Student: This site on a short-chain dehydrogenase from Mycobacteriaceae mixes greasy side chains with polar groups and exposed backbone. How does a nanobody cover it and pay for the water it displaces?

The target is: MQSHANPDQDVVVVLNADAPNGRQIVQILVRNGHRVVVCGKHATDLTRMLHGYDADQVMAIAADTSDPRQLRELCRRATDRFGTVTTIMDTAGRQMPYLRLAS

The starting nanobody is: QVQLVESGGGLVQAGGSLRLSCAASESTLNFLAMGWFRQAPGPEREFVATIFIFTGSTYYRNSVKGRFTISRDNAKNTVYLQMNNMKPEDTAVYYCAASVLAMSDDPKRYPYWGQGTQVTVSS

Folding the sequences together gives this model.
Amino acid sequence: MQSHANPDQDVVVVLNADAPNGRQIVQILVRNGHRVVVCGKHATDLTRMLHGYDADQVMAIAADTSDPRQLRELCRRATDRFGTVTTIMDTAGRQMPYLRLAS
Amino acid sequence: QVQLVESGGGLVQAGGSLRLSCAASESTLNFLAMGWFRQAPGPEREFVATIFIFTGSTYYRNSVKGRFTISRDNAKNTVYLQMNNMKPEDTAVYYCAASVLAMSDDPKRYPYWGQGTQVTVSS
């Protein structure tokens, strides 16, 4: 049943990833084998962050994550692409207290 | 590989202060979060404080807010825990931990751990 290998990799959503530190955070996450979804309001700012990574390492989603509906849709898309989202964090290092995917 | 070495533990009277240090064997800039946990006699390690390495943003267990301060010195690859106004309930082994993920109060989110340093607060 679980031919789907899920070793030590996390799927991490980085909110407002176009802020300072965003590139460095993504670099550390990818270097440690994690999959990353970068999020921000403007797609053009986010696509620059994909530079240097494979599509199976980093994905960009434009969303206003202060809107719970957009956050939920973002998580659904991230899950469809990379599997269960294990962490949602901002560039100040905080994470949402608890992540619940639509179940 | 990654080694975290705590120091600064010891015996202190209630109301006293103590400063713990955690030296990392590699650059602290290789992590996103570092923190302190403690274990009194009993089964679980209790979250104390965590710091985000790039910004210095911090998060504390409520019972230590205002008394304990976590800080970092990336040039020395070291994180500190300043403990003031200490109480007997602060008695524990204090562990340094590091993660390549966000700040967290969950010890399972920290793959790297030190050996611990004993802190004892006498009344």

Tutor: We can compare each candidate with the parent, the best design so far. Every structure and binding verdict here is computed, not measured. Numbering runs sequentially along each chain, without an antibody scheme.

Student: Binder L32 in CDR1 rests on the target's helical I25, I28 and L29, and F54 in CDR2 on target N21, Q24 and I28. How does L32F with F54E stack up against the parent?

Tutor: Far behind in predicted binding, with no reliable pose. Crowding at 32 or charge at 54 could be responsible.

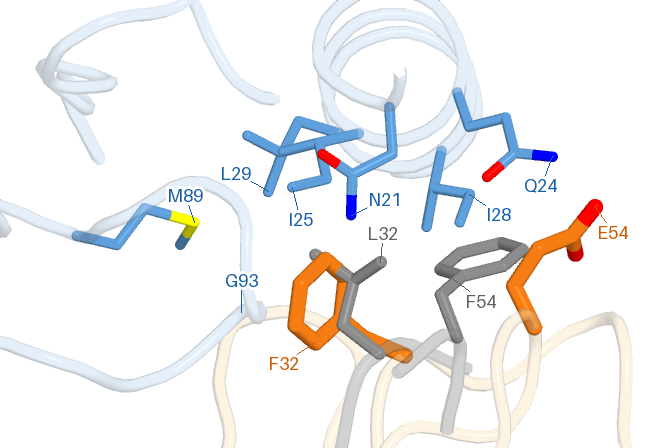
L32F and F54E near target N21, Q24, I25, I28 and L29, with old side chains gray, new ones orange and target residues blue. Here and below, any dashes link polar atoms that lie close in one sampled model; a bond that most other predictions lack is treated as absent in the text.

Student: Binder F52 covers target I25, M89, A92 and G93, while S57 grazes target A92. After F52L and S57R, does binding go down?

Tutor: Yes, predicted binding falls sharply, and the placement is uncertain. Leucine may fill the ring's space poorly, though arginine could also contribute.

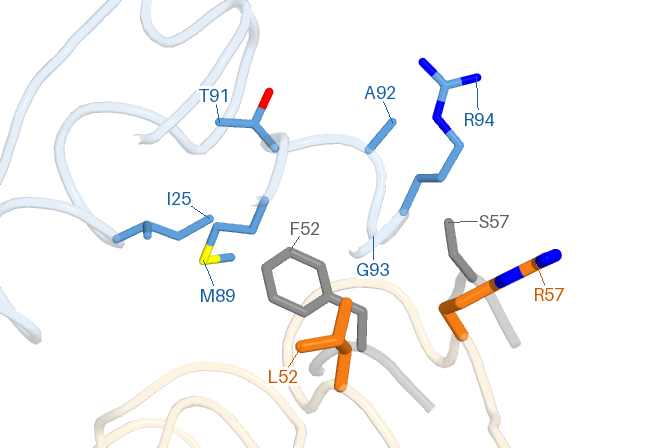
F52L and S57R near target I25, M89, A92 and G93.

Student: Binder T55 brushes target N21, T91 and A92, and V100 in CDR3 lies against target I28 and N32. Is T55G with V100N deleterious?

Tutor: No, it is predicted to be advantageous and becomes the parent. G55 makes no steady contact, while N100 hydrogen-bonds to target N32 and H34. An amide plausibly suits this polar edge, although neither mutation is tested alone.

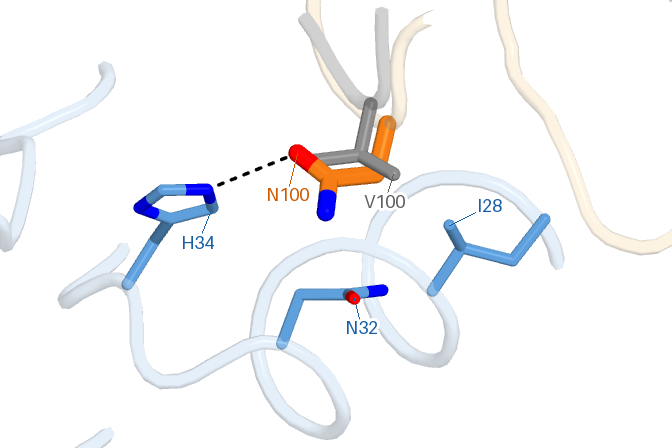
V100N beside target I28, N32 and H34.

Student: Binder N30 skims target I28 and R31, and L32 sits on the helix. Is binding worse or better with N30I and L32S?

Tutor: Worse, by prediction. The I30 backbone hydrogen-bonds to target N32, but S32 hardly reaches target I28. Hydrogen bonds from binder N100 to target H34 and binder M103 to target Q95 also disappear. Losing leucine's hydrophobic cover is the likely cost.

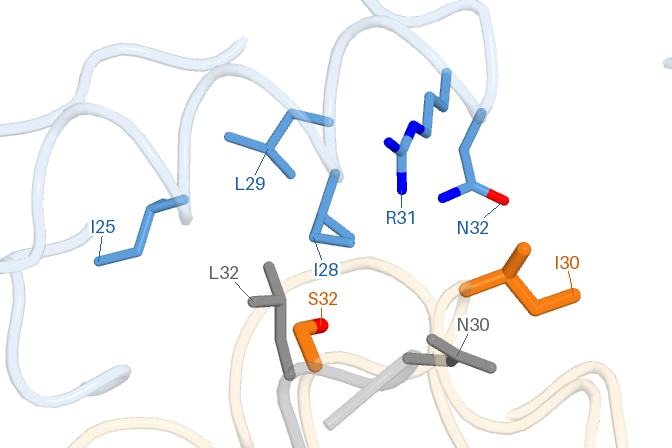
N30I and L32S near target I25, I28, L29, R31 and N32.

Student: Do L32A and N100F, replacing that leucine and the partner of target N32 and H34, weaken the interaction?

Tutor: Yes, the modelled interaction weakens greatly, leaving no dependable pose. Alanine offers less nonpolar surface and phenylalanine lacks the amide's hydrogen bonds, so either might hurt.

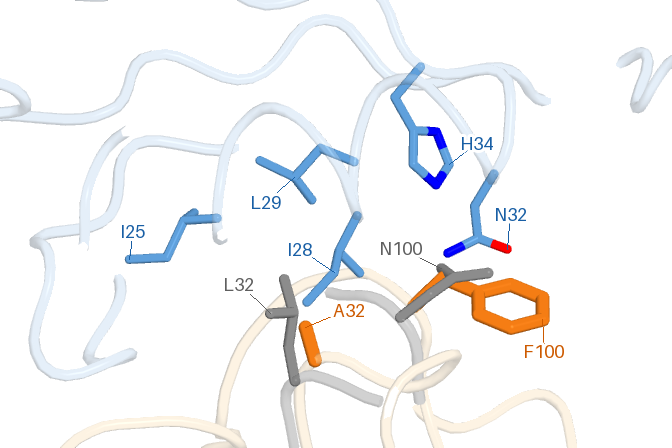
L32A and N100F near target I25, I28, L29, N32 and H34.

Student: Binder F52 and F54 together span the target from M89 to the helix. How does F52S with F54D compare with the parent?

Tutor: Its predicted binding is far behind, and no arrangement is convincing. Small polar groups probably cannot replace the rings' broad nonpolar faces.

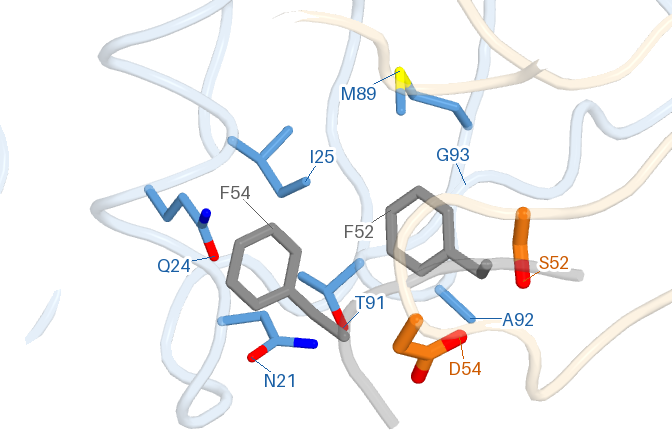
F52S and F54D near target N21, Q24, I25, M89 and A92.

Student: In CDR3, A102 touches target M89 and Q95, while Y112 has no steady partner. After A102P and Y112R, does binding drop?

Tutor: No, predicted binding rises greatly, and both carry forward. P102 keeps those contacts and adds target T87, while R112 has no steady partner either. Proline may fit snugly and stiffen the loop, but an indirect contribution from R112 remains possible.

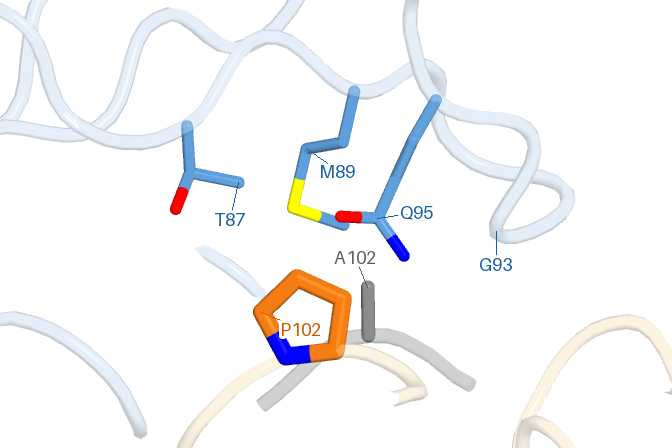
A102P beside target T87, M89, G93 and Q95.

Student: Binder N30 still skims the helix, and the M103 backbone hydrogen-bonds to target Q95. Are N30P and M103P deleterious?

Tutor: No, they are computed to be about neutral, so the parent stays. P30 makes a backbone hydrogen bond to target N32, and P103 keeps the bond to target Q95 while touching G93. Binder F52 gains target T91, but binder R109 loses its salt bridge to target D10. These changes may cancel.

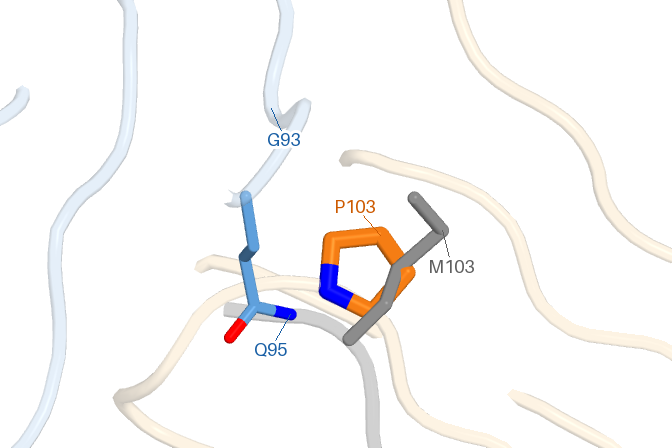
M103P beside target G93 and Q95.

Student: Binder L32 covers target I25, I28 and L29, whereas binder D105 has no lasting contact. Do L32R and D105G weaken the interaction?

Tutor: Yes, severely in the prediction, with no trustworthy pose. Burying a charge against those hydrocarbons is probably costly, and glycine might also loosen CDR3.

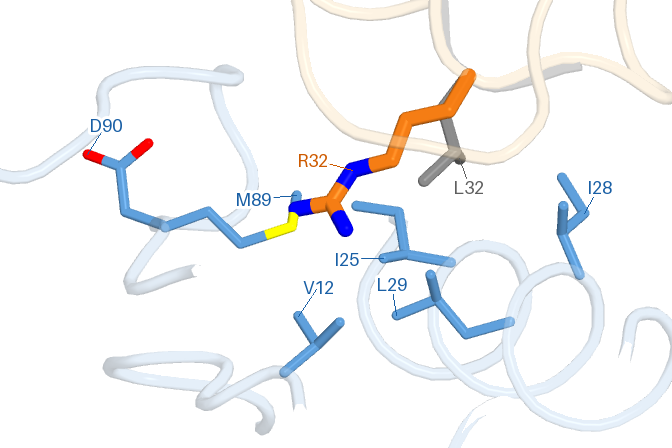
L32R laid onto the parent's pose, near target I25, I28, L29 and M89.

Student: Binder F52 lies over target I25 and M89, and L101 against target D10 and H34. Where does F52K with L101A stand against the parent?

Tutor: Far behind in computed binding, without a settled placement. Lysine brings charge to a greasy patch and alanine shortens a contacting side chain, both plausible penalties.

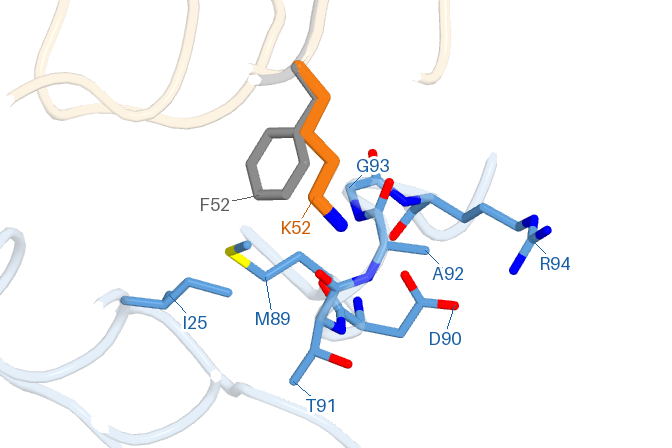
F52K laid onto the parent's pose, near target I25, M89, A92 and G93.

Student: Binder F54 now touches target N21, Q24, I25 and I28, while K108 has no steady contact. Does binding fall after F54S and K108Y?

Tutor: Yes, predicted binding goes down. The pose shifts, S54 hydrogen-bonds to target N21 and Q24, and Y108 stays unengaged. New contacts form with target R31 and G93, but binder R109 loses its salt bridge. The added hydrogen bonds apparently cannot repay the losses.

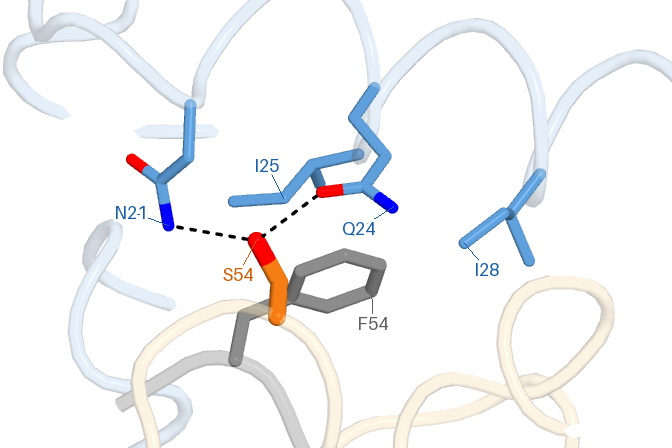
F54S beside target N21, Q24, I25 and I28.

Student: Binder L32 and F54 share target I25 and I28. Is L32D with F54A deleterious?

Tutor: Yes, it is predicted to be highly deleterious, and no credible pose emerges. The likely trouble is stripping cover from the helix while putting a carboxylate beside it.

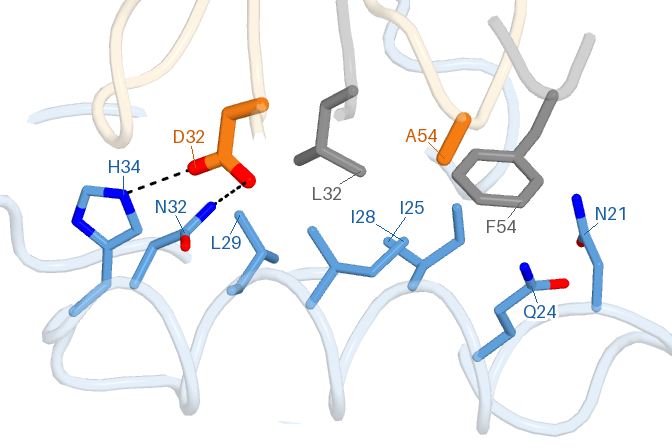
L32D and F54A near target N21, Q24, I25, I28 and L29.

Student: Binder N100 hydrogen-bonds to target N32 and H34, and K108 remains unengaged. Is binding worse or better with N100H and K108E?

Tutor: Neither; predicted binding is essentially unchanged, and the parent stays. H100 bonds to the same partners, and E108 finds no steady one. Histidine seems able to do the amide's job.

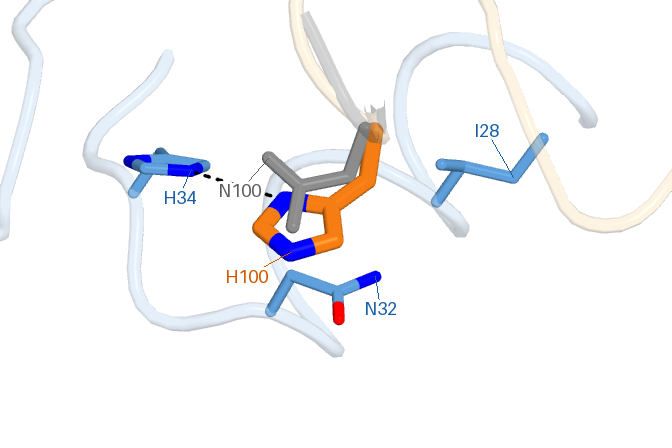
N100H beside target I28, N32 and H34.

Student: In CDR2, G55 grazes target A92, and S57 hydrogen-bonds to that residue's backbone. Do G55T and S57I weaken the interaction?

Tutor: No, the modelled interaction tightens, making this the parent. The restored T55 touches target A92 and takes over bonding to its backbone, while I57 lies against target A92 and R94. The pair probably benefits from adding packing while keeping a hydrogen bond.

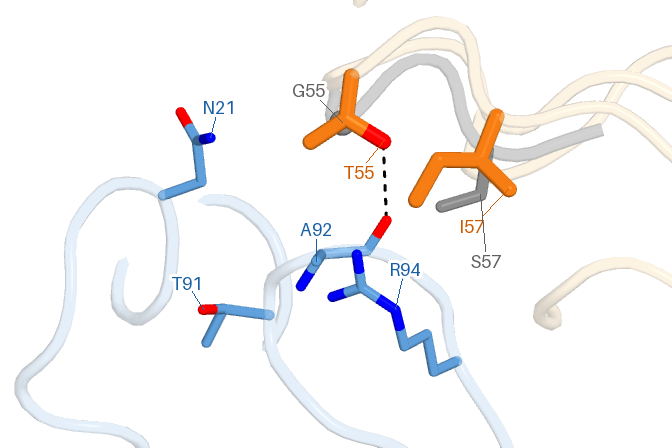
G55T and S57I near target N21, T91, A92 and R94.

Student: Binder F54 covers target N21 and the helix, and P102 meets target T87, M89 and Q95. How does F54W with P102M stack up?

Tutor: Far behind the parent in predicted binding. W54 loses target I25, and M102 trades target M89 for G93. Both larger side chains may fit less closely, though these modest contact changes hardly explain so large a drop.

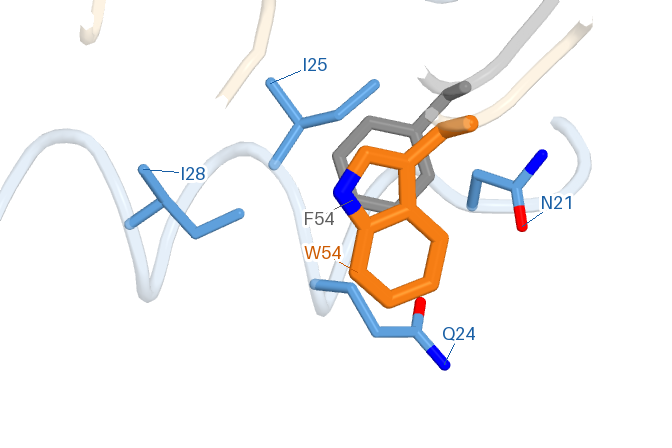
F54W beside target N21, Q24, I25 and I28.

Student: The binder's own L29 just reaches target I28, and P102 still meets target T87, M89 and Q95. After L29V and P102L, does binding go down?

Tutor: Yes, steeply by prediction. V29 has no steady contact, L102 trades target T87 for G93, and binder R109 loses its hydrogen bond to target T87. Both candidates that replace P102 fare badly, suggesting that its compact ring matters, though each carries another mutation.

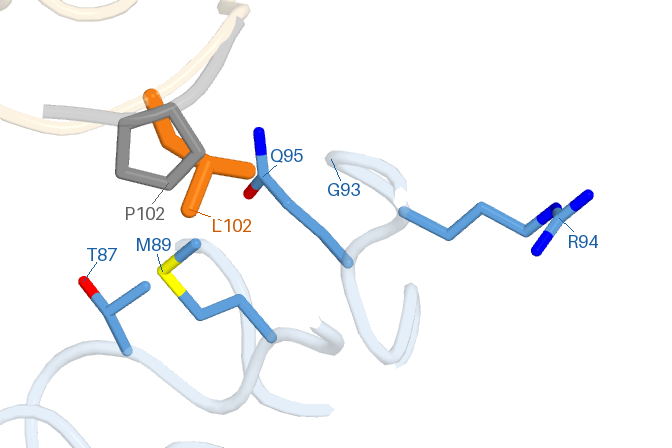
P102L beside target T87, M89, G93, R94 and Q95.

Student: Which design comes out best overall?

Tutor: The one carrying S57I, V100N, A102P and Y112R, with position 55 back to threonine. It is predicted to bind far better than the start, with a confidently modelled interface.

Its sequence is: QVQLVESGGGLVQAGGSLRLSCAASESTLNFLAMGWFRQAPGPEREFVATIFIFTGITYYRNSVKGRFTISRDNAKNTVYLQMNNMKPEDTAVYYCAASNLPMSDDPKRYPRWGQGTQVTVSS

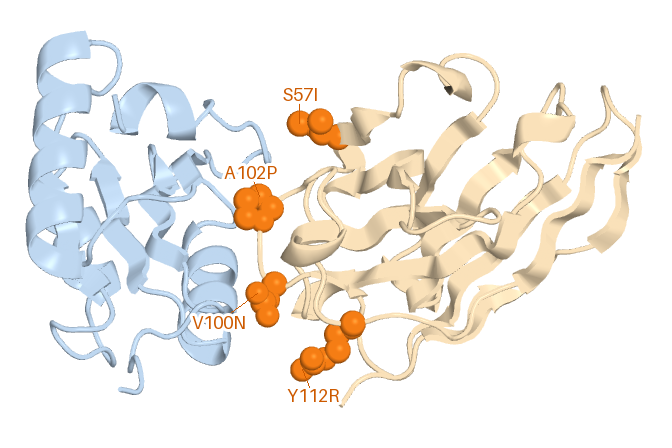
The final complex, with the target pale blue, the binder pale orange and side chains that differ from the start as orange spheres.

Student: So what does this target want from a binder?

Tutor: The predictions favor a hydrophobic core of binder L32, F52 and F54 over target I25, I28, L29 and M89. Around it, they favor asparagine or histidine at binder 100 for target N32 and H34, binder T55 and I57 along target A92 and R94, and proline at binder 102 against target T87, M89 and Q95. The best design also retains L101 and R109 against target D10, and the M103 backbone bond to target Q95.

Because the mutations come in pairs, individual preferences are inferences. Still, the predictions argue against charged or small side chains in the core, and against assuming that a larger hydrophobic residue will fit at binder 32, 54 or 102.